Mutating a minibinder against a Bowdeniella 8-oxo-dGTP diphosphatase

The target was 8-oxo-dGTP diphosphatase from Bowdeniella.

Target sequence: MVLVAAAALLRGSQLLCAQRSAPPELAGLWEFPGGKVEDGEEPRSAAHRELAEELGIEVELGELVVGPNADGSWPVLGDARMLVWRGEVVGGSPAALQDHADVRWVELAEAHTLAWIEVDRPILAALIALAGEESVLQRQDPQRLDQGPRRPTP

Starting minibinder sequence: MLRLYLVSAEQIEKAIRLAEAYAEEAGERAREVAELLRRALERRRARGEDNPPPSLAEAGRRAHGLILSLIYFAFKFGGPEAQEELLRQVREAV

The predicted pose of the binder on its target:
Amino acid sequence: MVLVAAAALLRGSQLLCAQRSAPPELAGLWEFPGGKVEDGEEPRSAAHRELAEELGIEVELGELVVGPNADGSWPVLGDARMLVWRGEVVGGSPAALQDHADVRWVELAEAHTLAWIEVDRPILAALIALAGEESVLQRQDPQRLDQGPRRPTP
Amino acid sequence: MLRLYLVSAEQIEKAIRLAEAYAEEAGERAREVAELLRRALERRRARGEDNPPPSLAEAGRRAHGLILSLIYFAFKFGGPEAQEELLRQVREAV
Repeated sequence: MVLVAAAALLRGSQLLCAQRSAPPELAGLWEFPGGKVEDGEEPRSAAHRELAEELGIEVELGELVVGPNADGSWPVLGDARMLVWRGEVVGGSPAALQDHADVRWVELAEAHTLAWIEVDRPILAALIALAGEESVLQRQDPQRLDQGPRRPTP
Repeated sequence: MLRLYLVSAEQIEKAIRLAEAYAEEAGERAREVAELLRRALERRRARGEDNPPPSLAEAGRRAHGLILSLIYFAFKFGGPEAQEELLRQVREAV
């Protein structure tokens, strides 16, 4: 089984998007930053490690962008799956240190206009939908956000 | 589901080249993907169906991006199960 750990890093209404530098066939496409979970490594630890290595940042990871698999992961191909946590940058300034050509804060509502890696597009769509749902609930009762919108479905 | 009928002949050629690039490292399954795509390309050209209608151009770009992403994941990251799943999807699509 192959597992990828990645992060949907938010700053207000903006998503941190990372542009691939390799391989040549995928260079220029945008993705959630992250990487392969190594043998014996916890998936959250892999996300922290990859973000530090690739972008030079420390992050706080919260809840998953819940996918359709039982563990909340997203299918990629066969037994390959991806876990994506929502989170925030808490240290460092994002920079394309390795494996990316660019890194950019993009308005979440407009992030779909970037040329994404196709396997990430359902995840982005779910994130946009989740954020829109939270904005509606916040307009109705701002203090209710402390107690949370309803928990994401599996 | 791969929608190869939306991918242009030129884009199928690019997918073949990517699969062939992995054949030297990943072996038999990558060669089989390339061969299946090559046979599909030959059939499409024999029918004169090289390009999808212009009204489907966006769907075609998305389908092309998907096939390239899946070839990459299967042969760069994936193990036997991911590679077999790609083969199954390509066989079904051709």

All structures and binding outcomes described here were predicted by computation, and none was measured.

Step 1. Introducing S69T + F77Y into helix 3 of the starting binder lowered its predicted affinity. Binder S69 had only grazed target L26, I117, E118 and V119, whereas the branched threonine rested against I117 and V119. Tyrosine at binder position 77 lay against target K36, as phenylalanine had. These contacts did not explain the loss, and the starting design remained the running best.

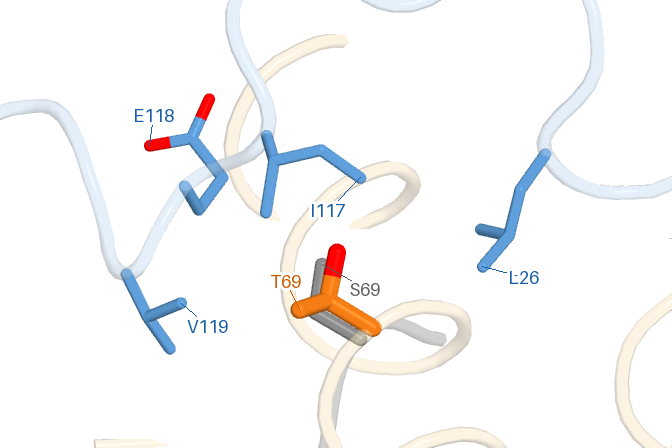
S69T beside target L26, I117, E118 and V119, with the old side chain in gray, the new one in orange and target residues in blue. The close-ups each come from a single predicted structure, whose polar contacts are dashed; a bond that most other predictions lack is treated as absent in the text.

Step 2. The consequence of L86M for complex formation was a predicted gain. In binder helix 4, leucine had scarcely reached target L77, a strand residue, but methionine settled against it. The longer, more flexible side chain probably closed a gap between nonpolar surfaces. L86M was carried forward.

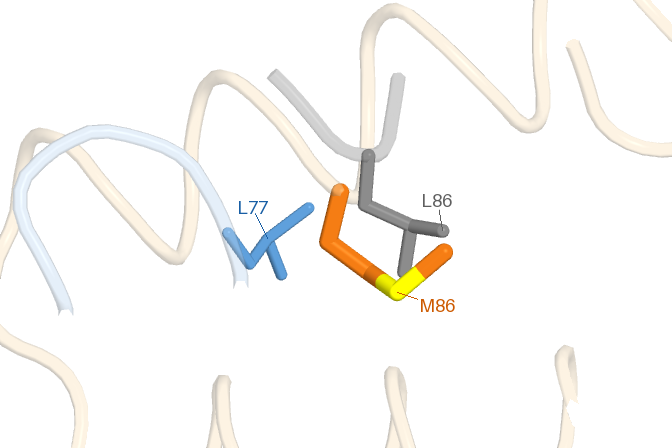
L86M beside target L77.

Step 3. The S69D + E85D variant was predicted to bind about as strongly as the running best. Binder S69 had touched target V119; aspartate contacted I117, E118 and V119 and hydrogen-bonded to the backbone of the latter two. In binder helix 4, D85 kept the contact with target L77 and added a hydrogen bond to the backbone of G78. The cost of taking charged groups out of water may have offset the new bonds. Neither mutation was kept.

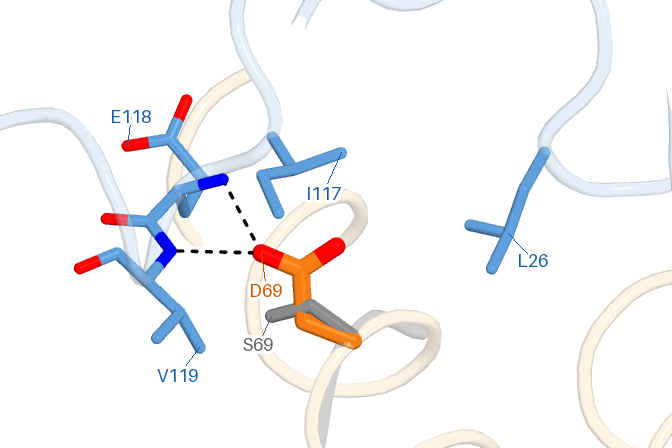
S69D with target L26, I117, E118 and V119.

Step 4. L18I + R62E rendered the binder less potent in the prediction. In binder helix 1, position 18 shifted from target P23 and E25 to E25 and L26. In helix 3, R62 had formed a salt bridge with target E118 while lying near the like-charged R121; glutamate barely reached E118. Binder L70 gained contact with target V76. The lost salt bridge was a plausible cause, but the mutations were not separated, and both were dropped.

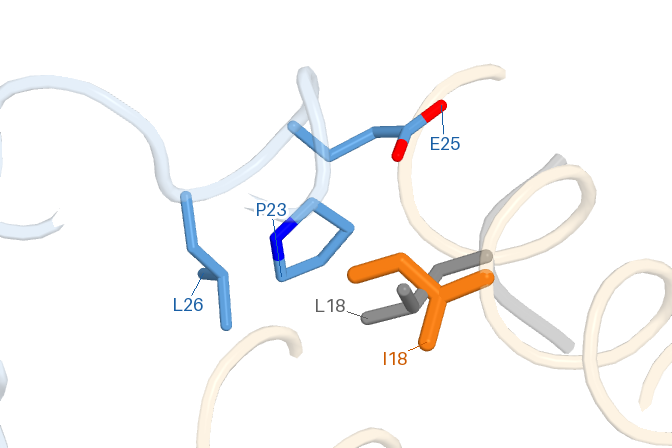
L18I with target P23, E25 and L26.

Step 5. Introducing L70K into binder helix 3 lowered the modelled affinity. Lysine still lay against target L77, but it brought a charge to a nonpolar contact, which probably suited leucine better. Binder R62 also lost its packing against target E118. L70 was retained.

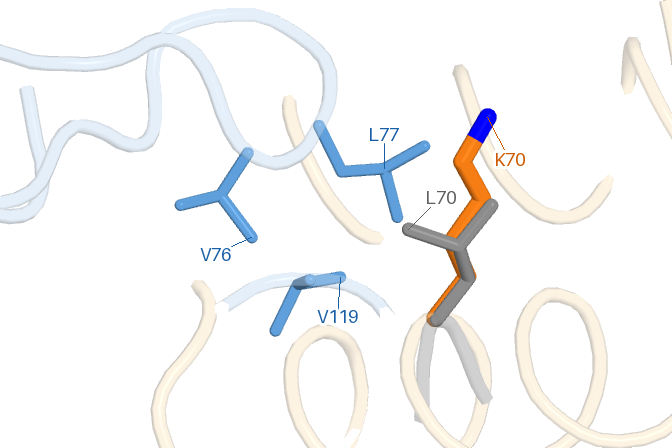
L70K near target V76, L77 and V119.

Step 6. For M1R + A15L, the computed effect on complex formation was a gain. Neither binder position 1, in a loop, nor position 15, in helix 1, held a steady contact with the target before or after mutation. Elsewhere, binder L70 came to rest against target V76. The effect may have been indirect, perhaps through the way the binder's helices fitted together, and could not be assigned to either mutation. Both joined L86M in the running best.

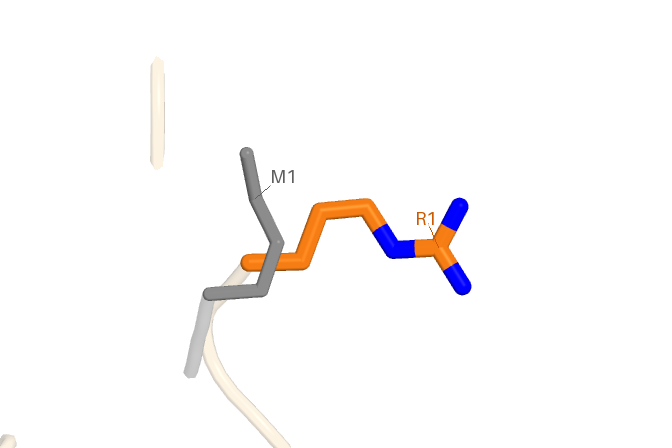
M1R, with no target residue close enough to be drawn.

Step 7. The E85L + M86I variant was expected to bind less strongly than the running best. Both helix 4 positions still touched target L77, but position 85 no longer reached G78. Binder A82 gained contact with target L77, and the backbone of binder G79 hydrogen-bonded to target D79. Against this, binder R62 and E81 lost their packing against target E118 and D79, respectively, and binder F77 lost its backbone hydrogen bond to target K36. The scattered changes suggested a shift in how the binder sat, and the pair was discarded.

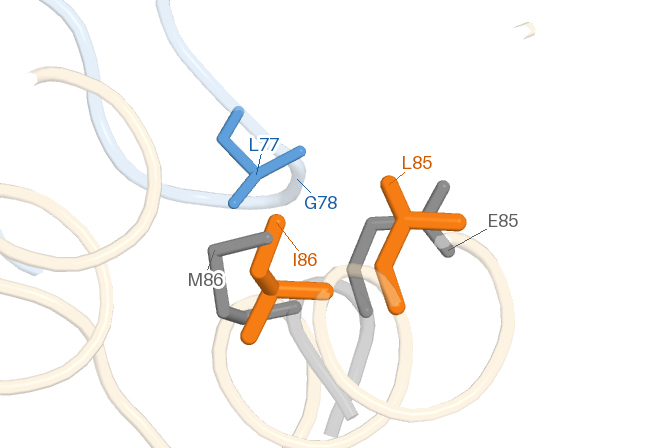
E85L + M86I beside target L77 and G78.

Step 8. F77M rendered the binder a weaker predicted partner for the target. Binder F77 had lain against the target strand residues V4 and K36, with its backbone hydrogen-bonded to K36. Methionine preserved the interactions with K36 but lost V4. A broad aromatic ring probably spanned these residues better than a slender chain, and F77 stayed.

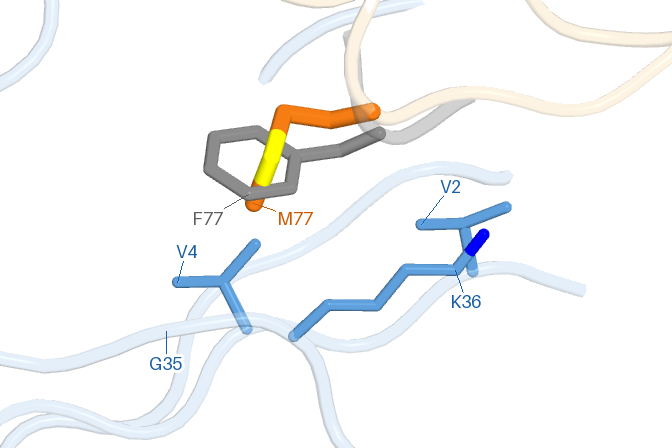
F77M with target V2, V4, G35 and K36.

Step 9. Introducing L18D + A74M sharply lowered the predicted affinity. Binder L18 had rested against target P23 and E25, and A74, in helix 3, had grazed target L77. The variant could not be placed on the target with confidence, so its contacts were unknown. Aspartate might have repelled target E25, or methionine might have crowded the interface. Neither was kept.

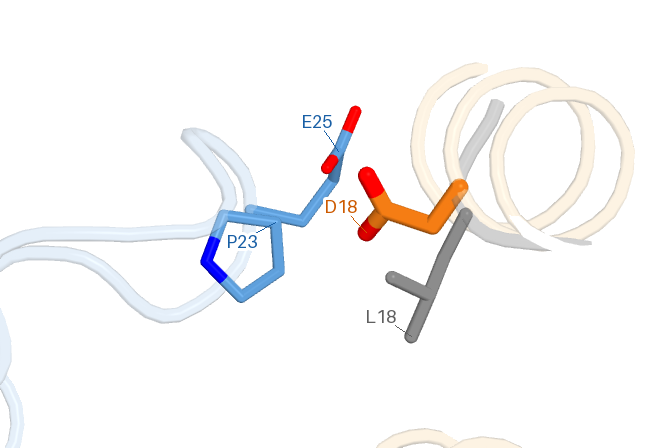
L18D near target P23 and E25, with the variant laid onto the earlier design's pose.

Step 10. The consequence of R17F + F77Y was a large predicted loss of binding. In binder helix 1, R17 had formed a salt bridge with target E25, which phenylalanine could only lean against. Binder Y77 touched target K36 but lacked the backbone hydrogen bond and the V4 contact, and binder R62 lost its packing against target E118. Removing the charge partner of E25 may have contributed, although R17F was not tested alone. The running best stood.

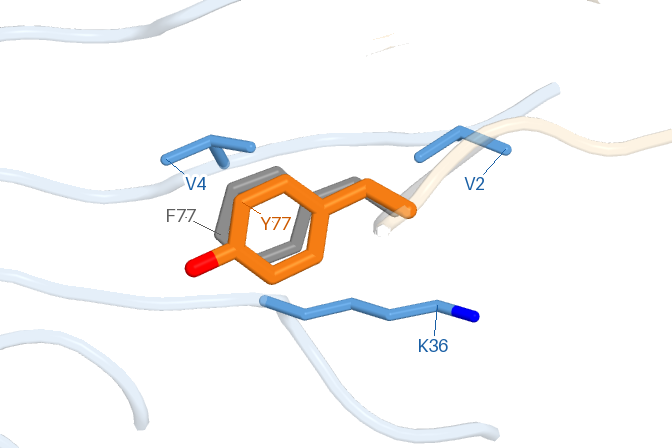
F77Y with target V2, V4 and K36.

Step 11. The L18W variant was predicted to bind far less strongly than the running best. Where binder L18 had fitted against target P23 and E25, tryptophan left no reliable model of the complex. This single mutation showed that position 18 was sensitive in its own right, probably because the space could not take so large a ring. Leucine was retained.

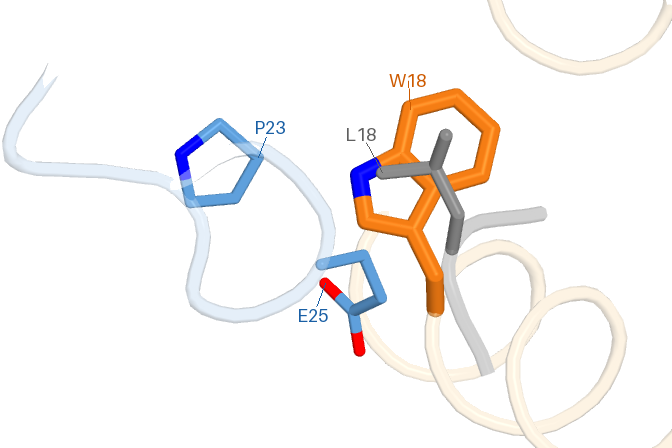
L18W near target P23 and E25, with the variant superimposed on the earlier design's pose.

Step 12. F73V left the binder's computed potency about the same. In binder helix 3, F73 had reached a nonpolar patch formed by target V4, V76, M82 and V119; the smaller valine touched only V76. The contacts did not explain why so much packing could be spared, and a residue that touched many neighbours was evidently not always essential. With no gain, F73 was left in place.

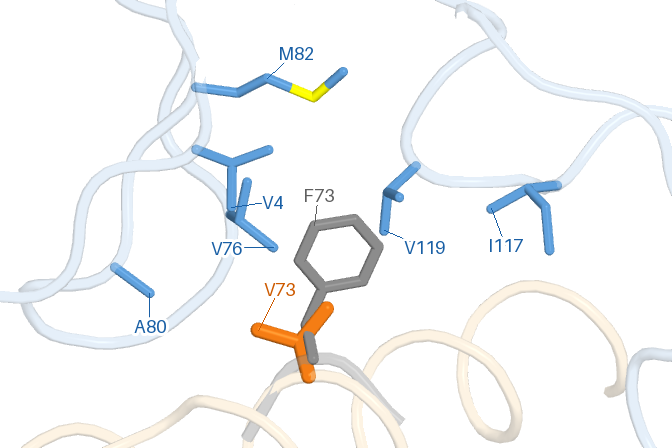
F73V among target V4, V76, A80, M82, I117 and V119.

Step 13. Introducing L18I + F77R greatly reduced the expected affinity. Binder I18 kept target E25 but lost P23. Binder R77 only brushed target V2, G35 and K36, giving up the ring's packing and the backbone hydrogen bond, and its positive charge was probably a poor match for K36. Binder R62 gained contact with target R121, and binder L70 moved from target V76 to V119. Either mutation could have been responsible, and both were dropped.

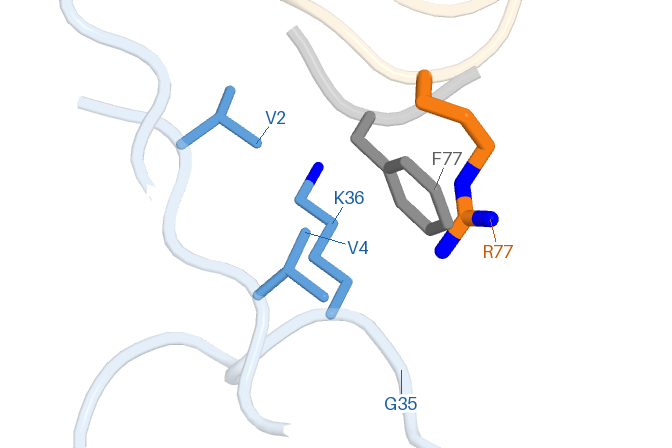
F77R with target V2, V4, G35 and K36.

Step 14. For L18F + F77W, the modelled effect on complex formation was a large loss. Binder F18 touched target E25 but not P23. Binder W77 retained target V4 but lost both the packing and the backbone hydrogen bond to K36, while binder R62 gained contact with target R121. Each larger side chain thus reached fewer target residues, suggesting that shape mattered more than bulk. Neither was carried forward.

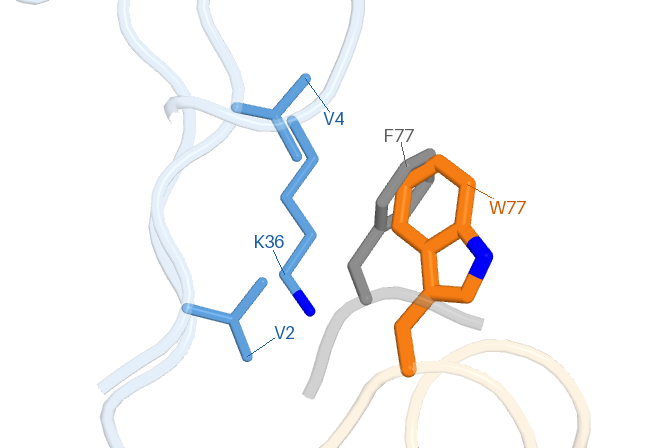
F77W with target V2, V4 and K36.

Step 15. The L18I + S69A variant bound far less strongly than the running best in the prediction. Binder I18 again lost target P23. Binder S69 had hydrogen-bonded to the backbone of target E118 and touched V119; alanine, lacking a hydroxyl, lay against I117 instead. Either the lost bond or the altered shape at position 18 could have mattered, and the pair was rejected.

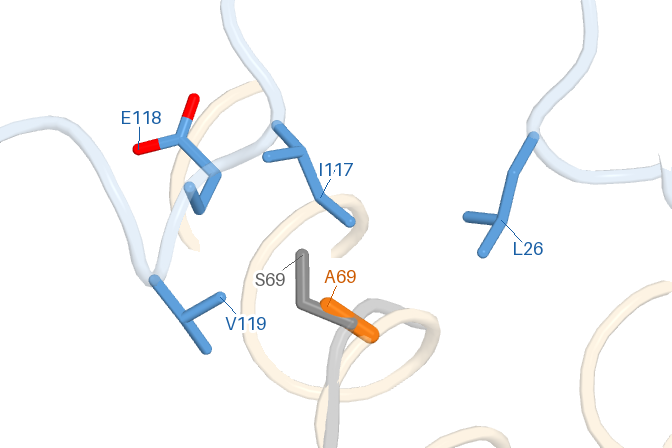
S69A with target L26, I117, E118 and V119.

Step 16. L66F + F77Y rendered the binder much less potent in the computed complex. In binder helix 3, F66 lay against target E118 as leucine had. Binder Y77 kept the contacts with target V4 and K36, including the backbone hydrogen bond. The contacts offered no explanation, although a rigid ring at position 66 may have fitted poorly. The running best was unchanged.

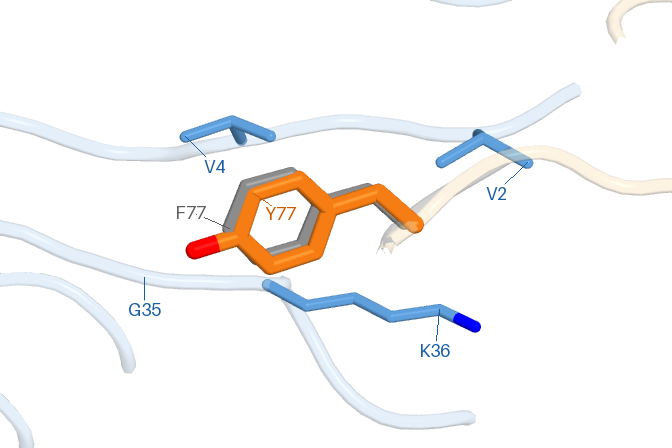
F77Y beside target V2, V4, G35 and K36.

Step 17. Introducing M86N into the binder steeply lowered its predicted affinity. Methionine had lain against target L77, whereas the asparagine variant yielded no trustworthy binding arrangement. A short, polar amide was probably unable to replace that nonpolar contact, in keeping with the predicted benefit of methionine over leucine in step 2. M86 was retained.

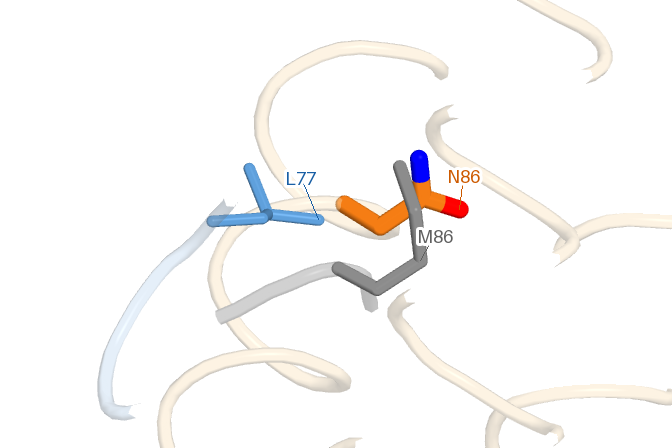
M86N beside target L77.

Step 18. The consequence of Y72F + F77Y for complex formation was a predicted gain. In binder helix 3, F72 gave up the tyrosine's hydrogen bond to target R20 but still nestled against R20, P23 and L26. Binder Y77 preserved the contacts with target V4 and K36 and the backbone hydrogen bond. In helix 1, binder K14 gained contact with target E25, and L18 with target L26. Removing the hydroxyl at position 72 may have let this region settle closer. F77Y had accompanied predicted losses with other partners, but neither mutation was tested alone, so the credit belonged to the pair. Both were kept.

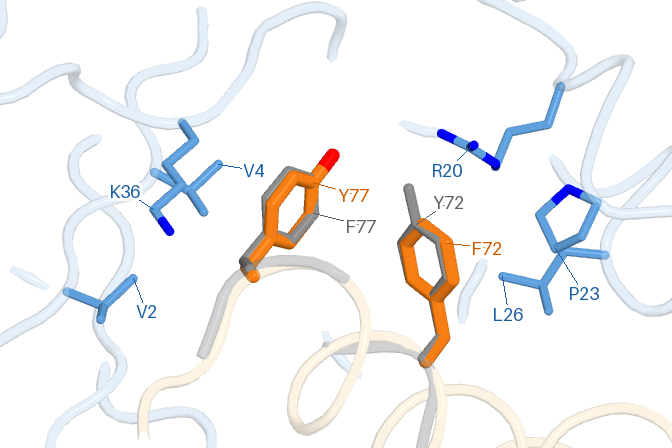
Y72F + F77Y with target V2, V4, R20, P23, L26 and K36.

The best design overall carried M1R + A15L + Y72F + F77Y + L86M. It was predicted to bind far better than the starting design, and its interface was modelled with confidence.

Final minibinder sequence: RLRLYLVSAEQIEKLIRLAEAYAEEAGERAREVAELLRRALERRRARGEDNPPPSLAEAGRRAHGLILSLIFFAFKYGGPEAQEEMLRQVREAV

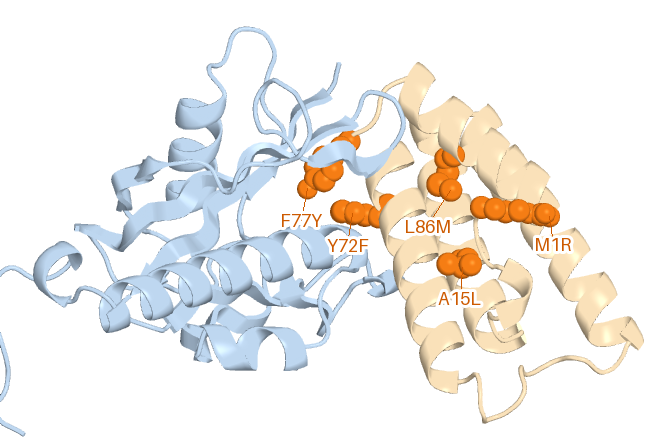
The whole final complex, with the target in pale blue, the binder in pale orange and the side chains that differ from the start as orange spheres.

Against this target, the predictions favored well-fitted nonpolar side chains: methionine at binder position 86 against target L77, leucine at 70 near target V76 and L77, and leucine at 18 against target P23, E25 and L26. They favored phenylalanine at binder position 72, against target R20, P23 and L26, together with tyrosine at 77, where a six-membered ring spanned target V4 and K36. Binder position 73 tolerated valine as well as phenylalanine. On weaker evidence from paired mutations, they favored keeping binder R17 near target E25, R62 and L66 beside target E118, and a small hydrogen-bonding residue at 69 near the E118 backbone.

The clearest changes to avoid, by prediction, were asparagine at binder position 86, lysine at 70, tryptophan at 18 and methionine at 77. Every other replacement of L18, and arginine or tryptophan at 77, also appeared only in variants predicted to be weaker. Extra hydrogen bonds did not ensure a gain, and the predictions generally favored side chains that matched the shape and polarity of the surface they faced.